Client: My target is a phage baseplate plug family protein from Vibrio harveyi, possibly just one domain of it. The site covers strands and loops near its N-terminus.

The target sequence is: MIQRIPIEVLPNQSLEVLLGGRRYSLSIKCIGDSMAITIVRDDVTIIEGLIIPANEPLIPYKYLEDGNFVMRSDGDEIPYYENFGSSVRLLWVSQDELEQVRGSN

My starting nanobody is: QVQLVESGGGLAQAGGSLRLSCAASGRTFSIKAMAWFRQPPGKEREFVAAGLTDIEITYYADSVKGRFTISRDNAKNTVYLQMNSLKPEDTAVYYCAAGRRERPYRPSYYDYWGQGTQVTVSS

The predicted pose of the binder on its target:
Amino acid sequence: MIQRIPIEVLPNQSLEVLLGGRRYSLSIKCIGDSMAITIVRDDVTIIEGLIIPANEPLIPYKYLEDGNFVMRSDGDEIPYYENFGSSVRLLWVSQDELEQVRGSN
Amino acid sequence: QVQLVESGGGLAQAGGSLRLSCAASGRTFSIKAMAWFRQPPGKEREFVAAGLTDIEITYYADSVKGRFTISRDNAKNTVYLQMNSLKPEDTAVYYCAAGRRERPYRPSYYDYWGQGTQVTVSS
Repeated sequence: MIQRIPIEVLPNQSLEVLLGGRRYSLSIKCIGDSMAITIVRDDVTIIEGLIIPANEPLIPYKYLEDGNFVMRSDGDEIPYYENFGSSVRLLWVSQDELEQVRGSN
Repeated sequence: QVQLVESGGGLAQAGGSLRLSCAASGRTFSIKAMAWFRQPPGKEREFVAAGLTDIEITYYADSVKGRFTISRDNAKNTVYLQMNSLKPEDTAVYYCAAGRRERPYRPSYYDYWGQGTQVTVSS
């Protein structure tokens, strides 16, 4: 399952969402010309202040992965808040979907 | 046509709690987001919190994150704002808003507004 998470054209924003049975708190902020994200899952910070790469999983540690987030960016441009909701979109990808894409097994 | 009625405002002391309610009536099936805004004395109306109808996502202003919780009872078409750890800076008229767009943050995204309820937090 892949779910788009609506985010606004804002340099700083916070949201809470239930995904894959886990409660996430996401904090997105602008640092210079880049966007950074903090991901809290079930009240445990798993990513803090990560500079968001284009088109790559945001949780880089497989042992923490139970689904993941991707900032989908057309043309691999560095994600920036002015493009949120157009060429840049935040997606949540379920663990089953991740394993299918990666050819797990 | 949607009518919004706020309740639960009043006087609280710093560190205390209040719970606001907003009941929606009328053609509520078109509502995609419900939100709370507030207008402090002498200041512009500002965003507090919002929840989307079709997706379980809630949004918060930085000033209230961790202290305020927005929740919704879909059966009653009612949204709540639980306000904990109140500060004198939280003193404002609180407005309930509802919109046909699935978007938080900006007042212009909201089509329907309540009359407002006063919250006063004394030190």

Consultant: The structures and binding effects here are all model predictions, so experiments might show something different. Numbering runs sequentially along each chain, with no antibody scheme, and residues are the binder's unless I assign them to the target.

At the start, T58 in CDR2 and framework Y60 pair backbone to backbone with target E16 and S14. Between them, Y59 rests on target L15, while CDR3 reaches the loop around target E8.

Client: What does P104Q do to the strength of the complex?

Consultant: It is predicted to weaken it. P104 in CDR3 lies against target E8, and with glutamine the nanobody finds no reliable placement. Proline's rigid ring may help shape this version of the loop. The starting design remains the running best.

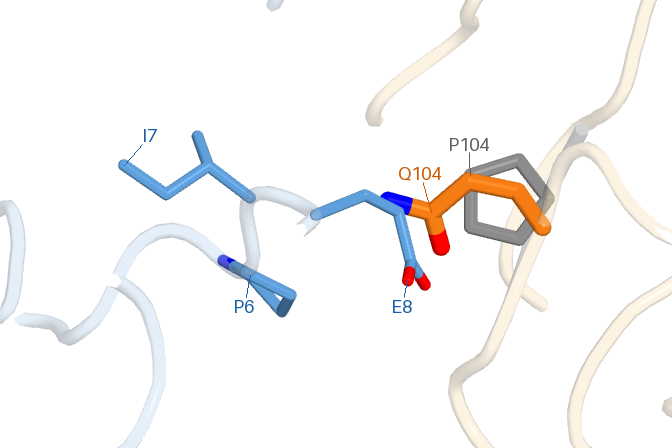
P104Q near target P6, I7 and E8, with the old side chain gray, the new one orange and target residues blue. The close-ups each come from a single predicted structure, whose polar contacts are dashed; the text counts only contacts that most of the models share.

Client: Is I55Y with T58S bad news for binding?

Consultant: Neither good nor bad, by prediction, so neither swap is kept. In CDR2, tyrosine touches target P6 as isoleucine does, and serine preserves the backbone pairing with target E16. E56 gains a backbone hydrogen bond to target L18, without evident benefit.

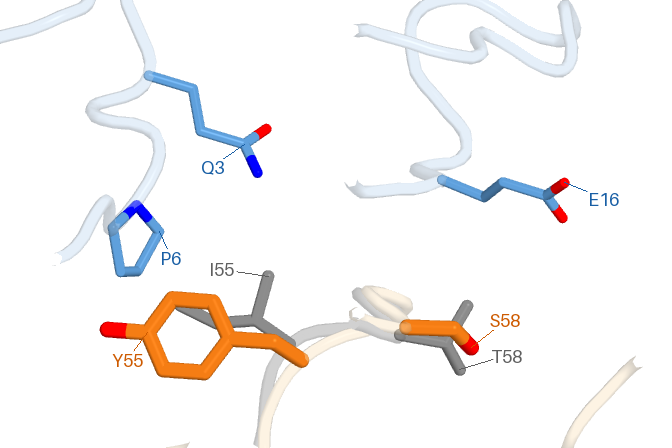
T58S and I55Y with target Q3, P6 and E16.

Client: Would the L52E, Y59R, Y109F mutant bind less well than the running best?

Consultant: Yes, far less well in the model, with no convincing arrangement. L52 and Y109 only graze the target, whereas Y59 hydrogen-bonds to the backbone of target P6 and covers target L15. Putting charges beside that nonpolar patch may be costly, but no swap can be blamed alone.

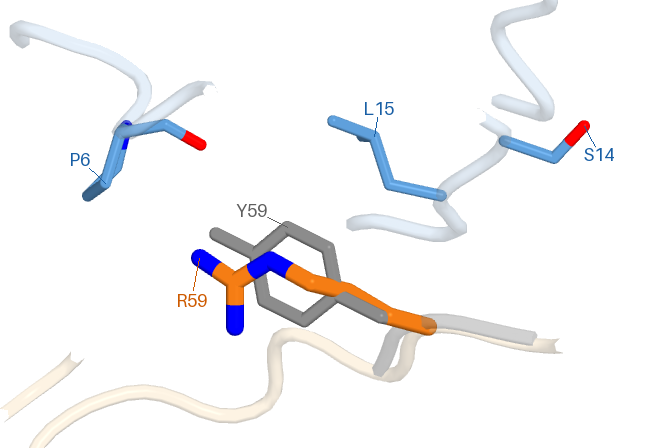
Y59R laid onto the earlier pose, with target P6, S14 and L15.

Client: Would the E56W, R103K, Y105H mutant bind better or worse?

Consultant: Better, as computed, and it becomes the running best. In CDR3, Y105 touches target E8, L10 and Q13 and bonds to the backbone of target S14. Histidine stays against target E8 and L10 and hydrogen-bonds to that glutamate through both backbone and side chain. K103 gives up arginine's salt bridge to target E8, and position 56 stays peripheral.

Elsewhere, L52 takes over from I57 on target P6, and I55 meets target Q3. A compact hydrogen-bonding ring plausibly suits the acidic loop, though the swaps share the credit.

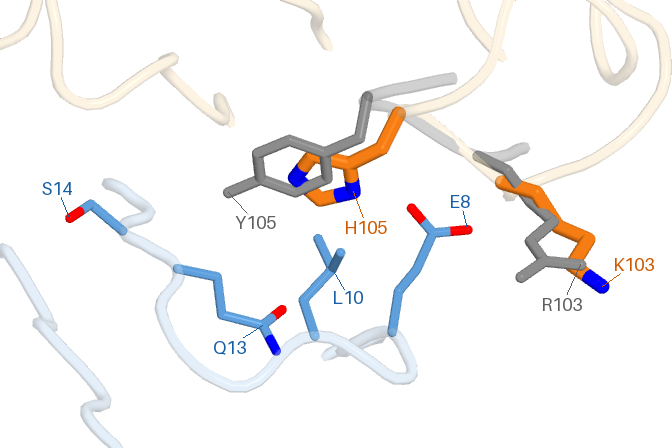
Y105H and R103K with target E8, L10, Q13 and S14.

Client: Does the reversal H105Y do anything to binding at all?

Consultant: Yes, it weakens predicted binding, so histidine stays. Tyrosine still lies on target E8 and L10 but lacks histidine's hydrogen bonds. Y109 gains a bond to target E8, while Y60 and K65 lose theirs to target S14. This isolates a preference for histidine, perhaps because the larger ring disturbs the neighboring strand pairing.

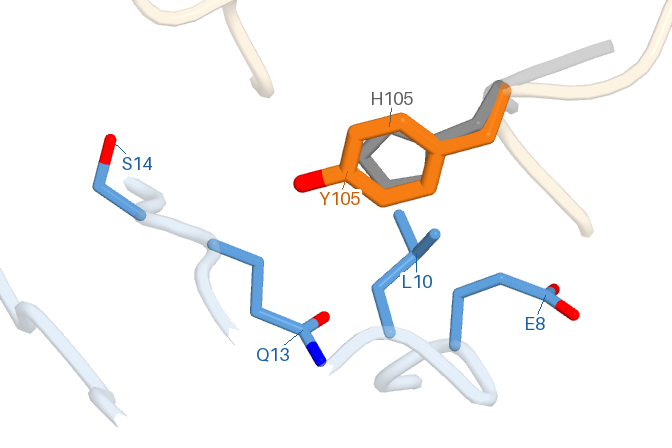
H105Y with target E8, L10, Q13 and S14.

Client: What do T58H and H105I together do to the complex?

Consultant: They weaken it in the model. H58 keeps the backbone pairing and bonds to the side chain of target E16. Isoleucine touches target E8 and L10, but its hydrocarbon side chain cannot hydrogen-bond. CDR2 packing also rearranges, with I55 moving from target Q3 to P6 and I57 leaving target I5. Either swap could be responsible.

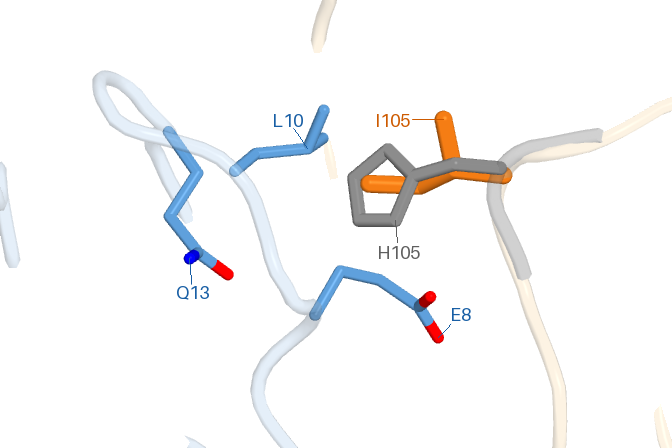
H105I with target E8, L10 and Q13.

Client: Is Y59L bad news for binding?

Consultant: Yes, the predicted loss is large, and no dependable pose emerges. Tyrosine covers target P6 and L15 while bonding to that proline's backbone. Leucine is hydrophobic but has neither ring nor hydroxyl, suggesting that greasiness alone is insufficient here.

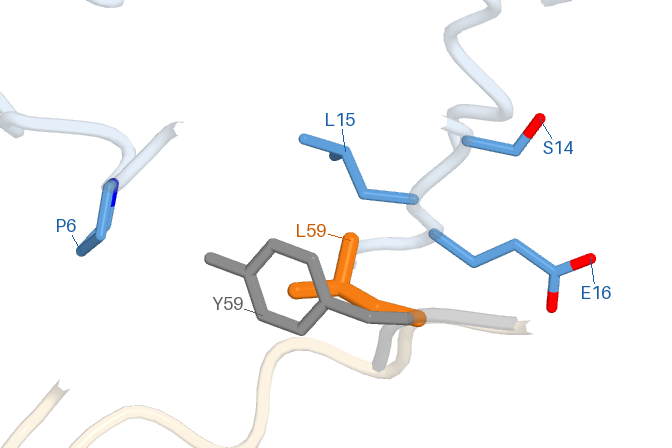
Y59L laid onto the earlier pose, with target P6, S14, L15 and E16.

Client: Would the T58Y, Y59H mutant bind less well than the running best?

Consultant: Yes, it is expected to bind far less well, and its placement is uncertain. Tyrosine adds bulk where T58 pairs with target E16. Histidine keeps a ring at 59 but may be too short to reach the backbone of target P6. Their effects cannot be separated.

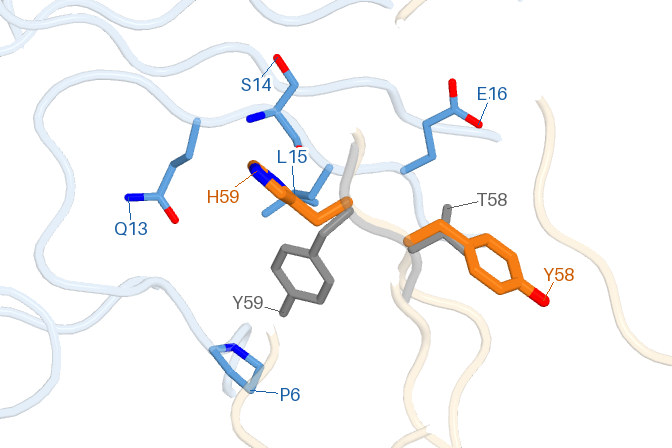
Y59H and T58Y laid onto the earlier pose, with target P6 and Q13 through E16.

Client: Would T58S alone bind better or worse?

Consultant: Better, by prediction, and it joins the running best. Serine keeps threonine's hydrogen bonds to the backbone of target E16 while shedding a methyl group. Y109 gains a bond to target E8, yet H105 loses its bonds to that residue and P104 its packing there. The contacts do not readily explain the gain.

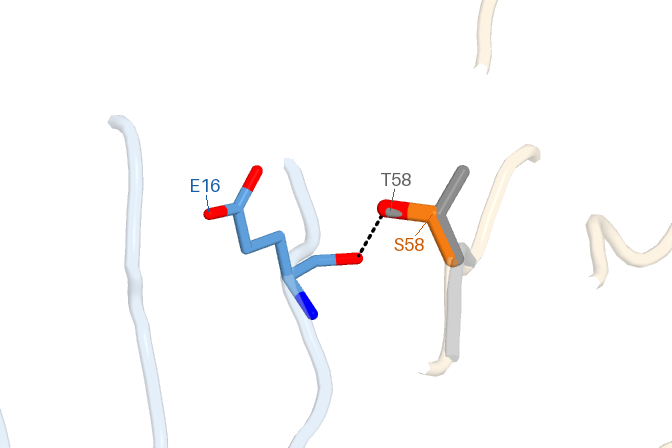
T58S with target E16.

Client: Does combining Y59W, E102K and R106Y do anything to binding?

Consultant: Yes, it greatly weakens modelled binding. Tryptophan still covers target L15 and reaches target E8 and Q13, but abandons target P6, as does L52. In CDR3, K102 stays marginal and Y106 gains contact with target L10. Losing tyrosine's hydrogen bond is a plausible cause, though the other swaps may contribute.

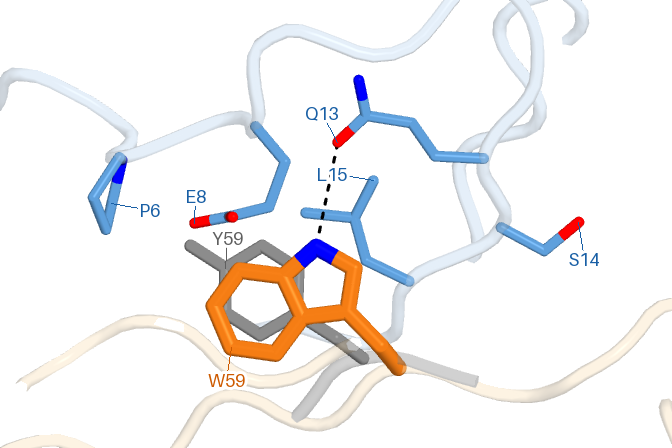
Y59W with target P6, E8, Q13, S14 and L15.

Client: What does H105R do to the strength of the complex?

Consultant: It is predicted to weaken it severely, leaving no trustworthy pose. Arginine might seem a natural partner for target E8, but histidine sits against both that glutamate and target L10. A long, flexible, charged chain probably fits that spot poorly.

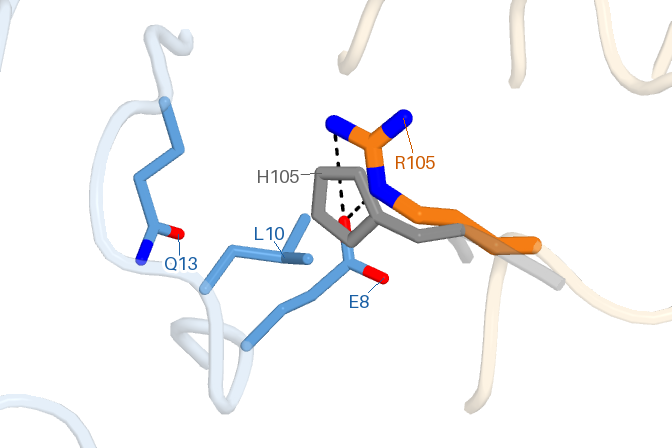
H105R with target E8, L10 and Q13.

Client: Is Y59V with R106K bad news for binding?

Consultant: Yes, very bad news in the model, which cannot place this mutant with confidence. R106 only brushes target E8 and V9, and lysine preserves its charge. Suspicion therefore falls on valine, which seems too small to span target P6 and L15, although it is not isolated here.

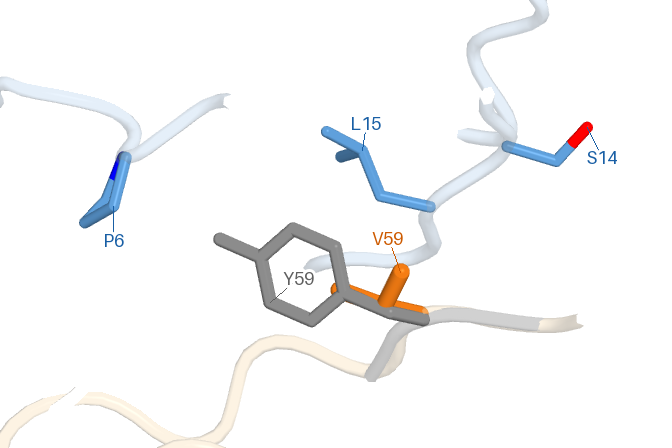
Y59V laid onto the earlier pose, with target P6, S14 and L15.

Client: Would the S58R, E102G mutant bind less well than the running best?

Consultant: Yes, far less well as computed, with no clear binding geometry. Arginine replaces the small hydroxyl-bearing residue bonded to the backbone of target E16. E102 hardly meets target P6, but glycine could loosen CDR3. Either change might account for the loss.

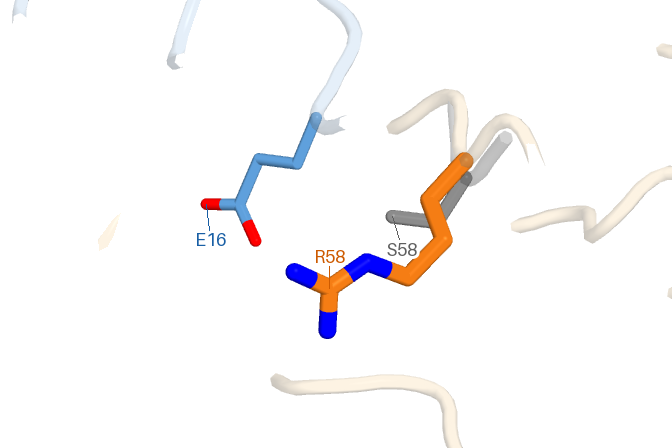
S58R laid onto the earlier pose, with target E16.

Client: Would Y59Q bind better or worse?

Consultant: Much worse, by prediction, and the pose is unresolved. Glutamine can donate a hydrogen bond, but lacks the broad ring that lies over target P6 and L15. Polarity alone seems no more adequate than leucine's hydrophobicity.

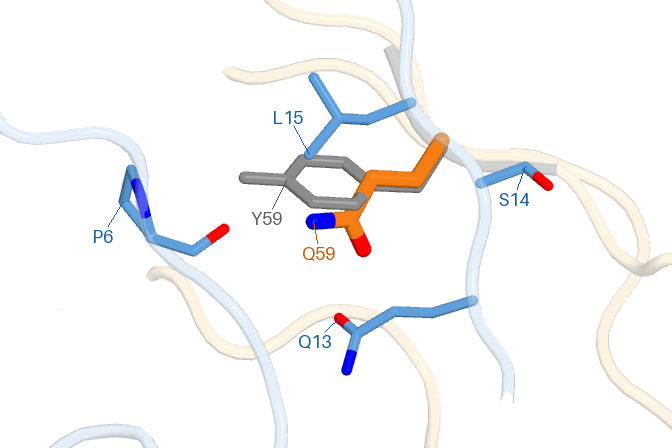
Y59Q laid onto the earlier pose, with target P6, Q13, S14 and L15.

Client: Do E102A and Y109R together do anything to binding?

Consultant: Yes, they sharply weaken predicted binding, and the nanobody shifts. Y109 lies against target E8 and hydrogen-bonds to it, while E102 skims target P6. Neither replacement keeps a steady contact, so a positive charge apparently cannot be relied on to engage the glutamate. Each swap's share is unknown.

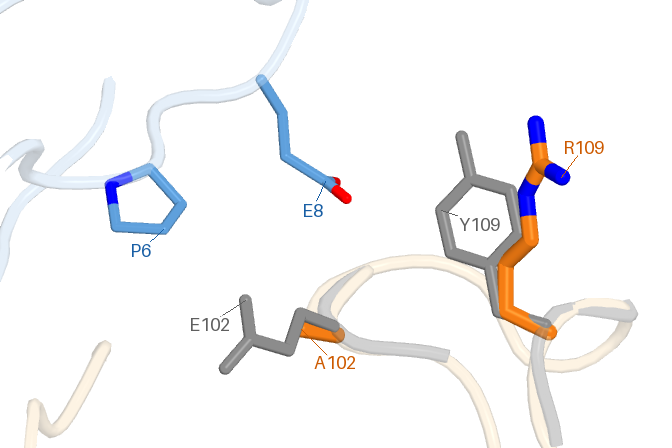
E102A and Y109R with target P6 and E8.

Client: What does I55Y alone do to the complex?

Consultant: It strengthens it in the model and is carried forward. Isoleucine touches target Q3, whereas tyrosine also reaches target V17 and bonds to the backbone of target L18. P104 and H105 regain their lost contacts with target E8. The longer ring probably covers more of the nonpolar strand surface. I55Y with T58S is predicted to be neutral in the starting design, so the surrounding sequence appears to matter.

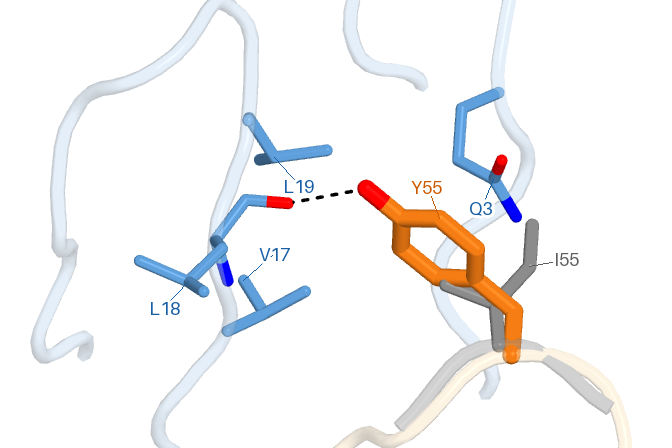
I55Y with target Q3, V17, L18 and L19.

Client: Is Y55F with P104Q bad news for binding?

Consultant: No, the prediction is good news, and both enter the running best. Phenylalanine gives up the bond to target L18 but adds target L19 to its contacts with target Q3 and V17, a sensible setting for a nonpolar ring. Q104 keeps touching target E8 and bonds to it through the backbone, which now has the NH that proline lacks. E102 settles against target P6, while H105 loses its packing on target E8.

Neither swap earns the credit alone, especially as P104Q fares worse in the starting design.

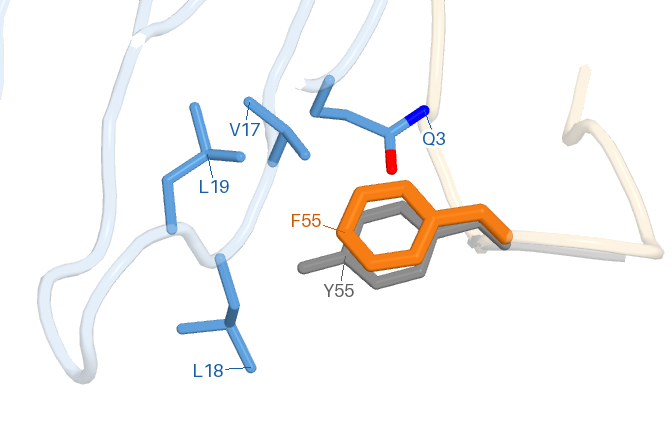
Y55F with target Q3, V17, L18 and L19.

Client: Would H105Y now bind less well than the running best?

Consultant: Yes, it is expected to bind far less well. Tyrosine touches target E8, L10 and Q13 but forfeits histidine's hydrogen bonds to the glutamate. Broader packing apparently cannot replace the smaller ring's fit and polar contacts.

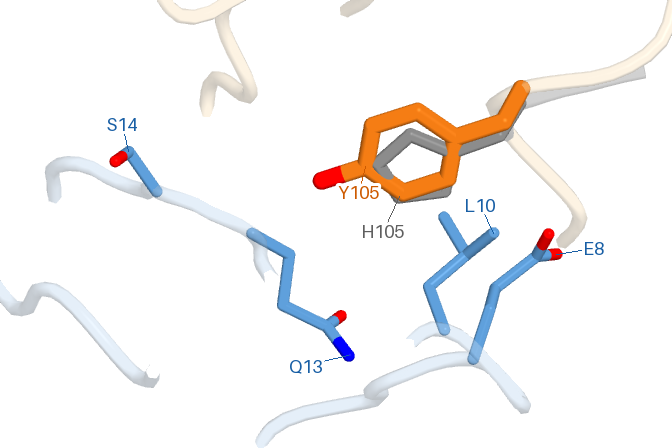
H105Y with target E8, L10, Q13 and S14.

Client: Which design comes out best overall?

Consultant: The one carrying I55F, E56W, T58S, R103K, P104Q and Y105H. It is predicted to bind far better than the start, with a confidently modelled interface.

Its sequence is: QVQLVESGGGLAQAGGSLRLSCAASGRTFSIKAMAWFRQPPGKEREFVAAGLTDFWISYYADSVKGRFTISRDNAKNTVYLQMNSLKPEDTAVYYCAAGRREKQHRPSYYDYWGQGTQVTVSS

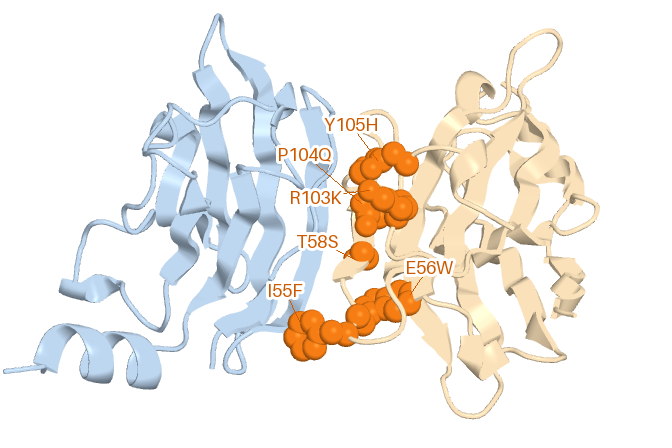
The whole final complex, with the target pale blue, the binder pale orange and side chains that differ from the start as orange spheres.

Client: What does this target want from a binder?

Consultant: The predictions favor backbone pairing along its strand, with S58 facing target E16, and Y60, supported by K65, facing target S14. Small serine is preferred at 58. At 59 they favor tyrosine, whose ring and hydroxyl can together cover target L15 and engage target P6. Nonpolar residues extend that patch: L52 on target P6, I57 on target I5, L15 and V17, and an aromatic ring at 55 toward target Q3, V17 and L19.

Around target E8, they favor compact histidine at 105, accompanied by Q104 and Y109, while acidic E102 forms a salt bridge with target R4. W56 and K103 have no demonstrated role of their own.

They argue against replacing Y59, or exchanging H105 for tyrosine or arginine. Bulky residues at 58, isoleucine at 105, arginine at 109 and loss of E102 also look unfavorable, though that evidence comes only from combined swaps.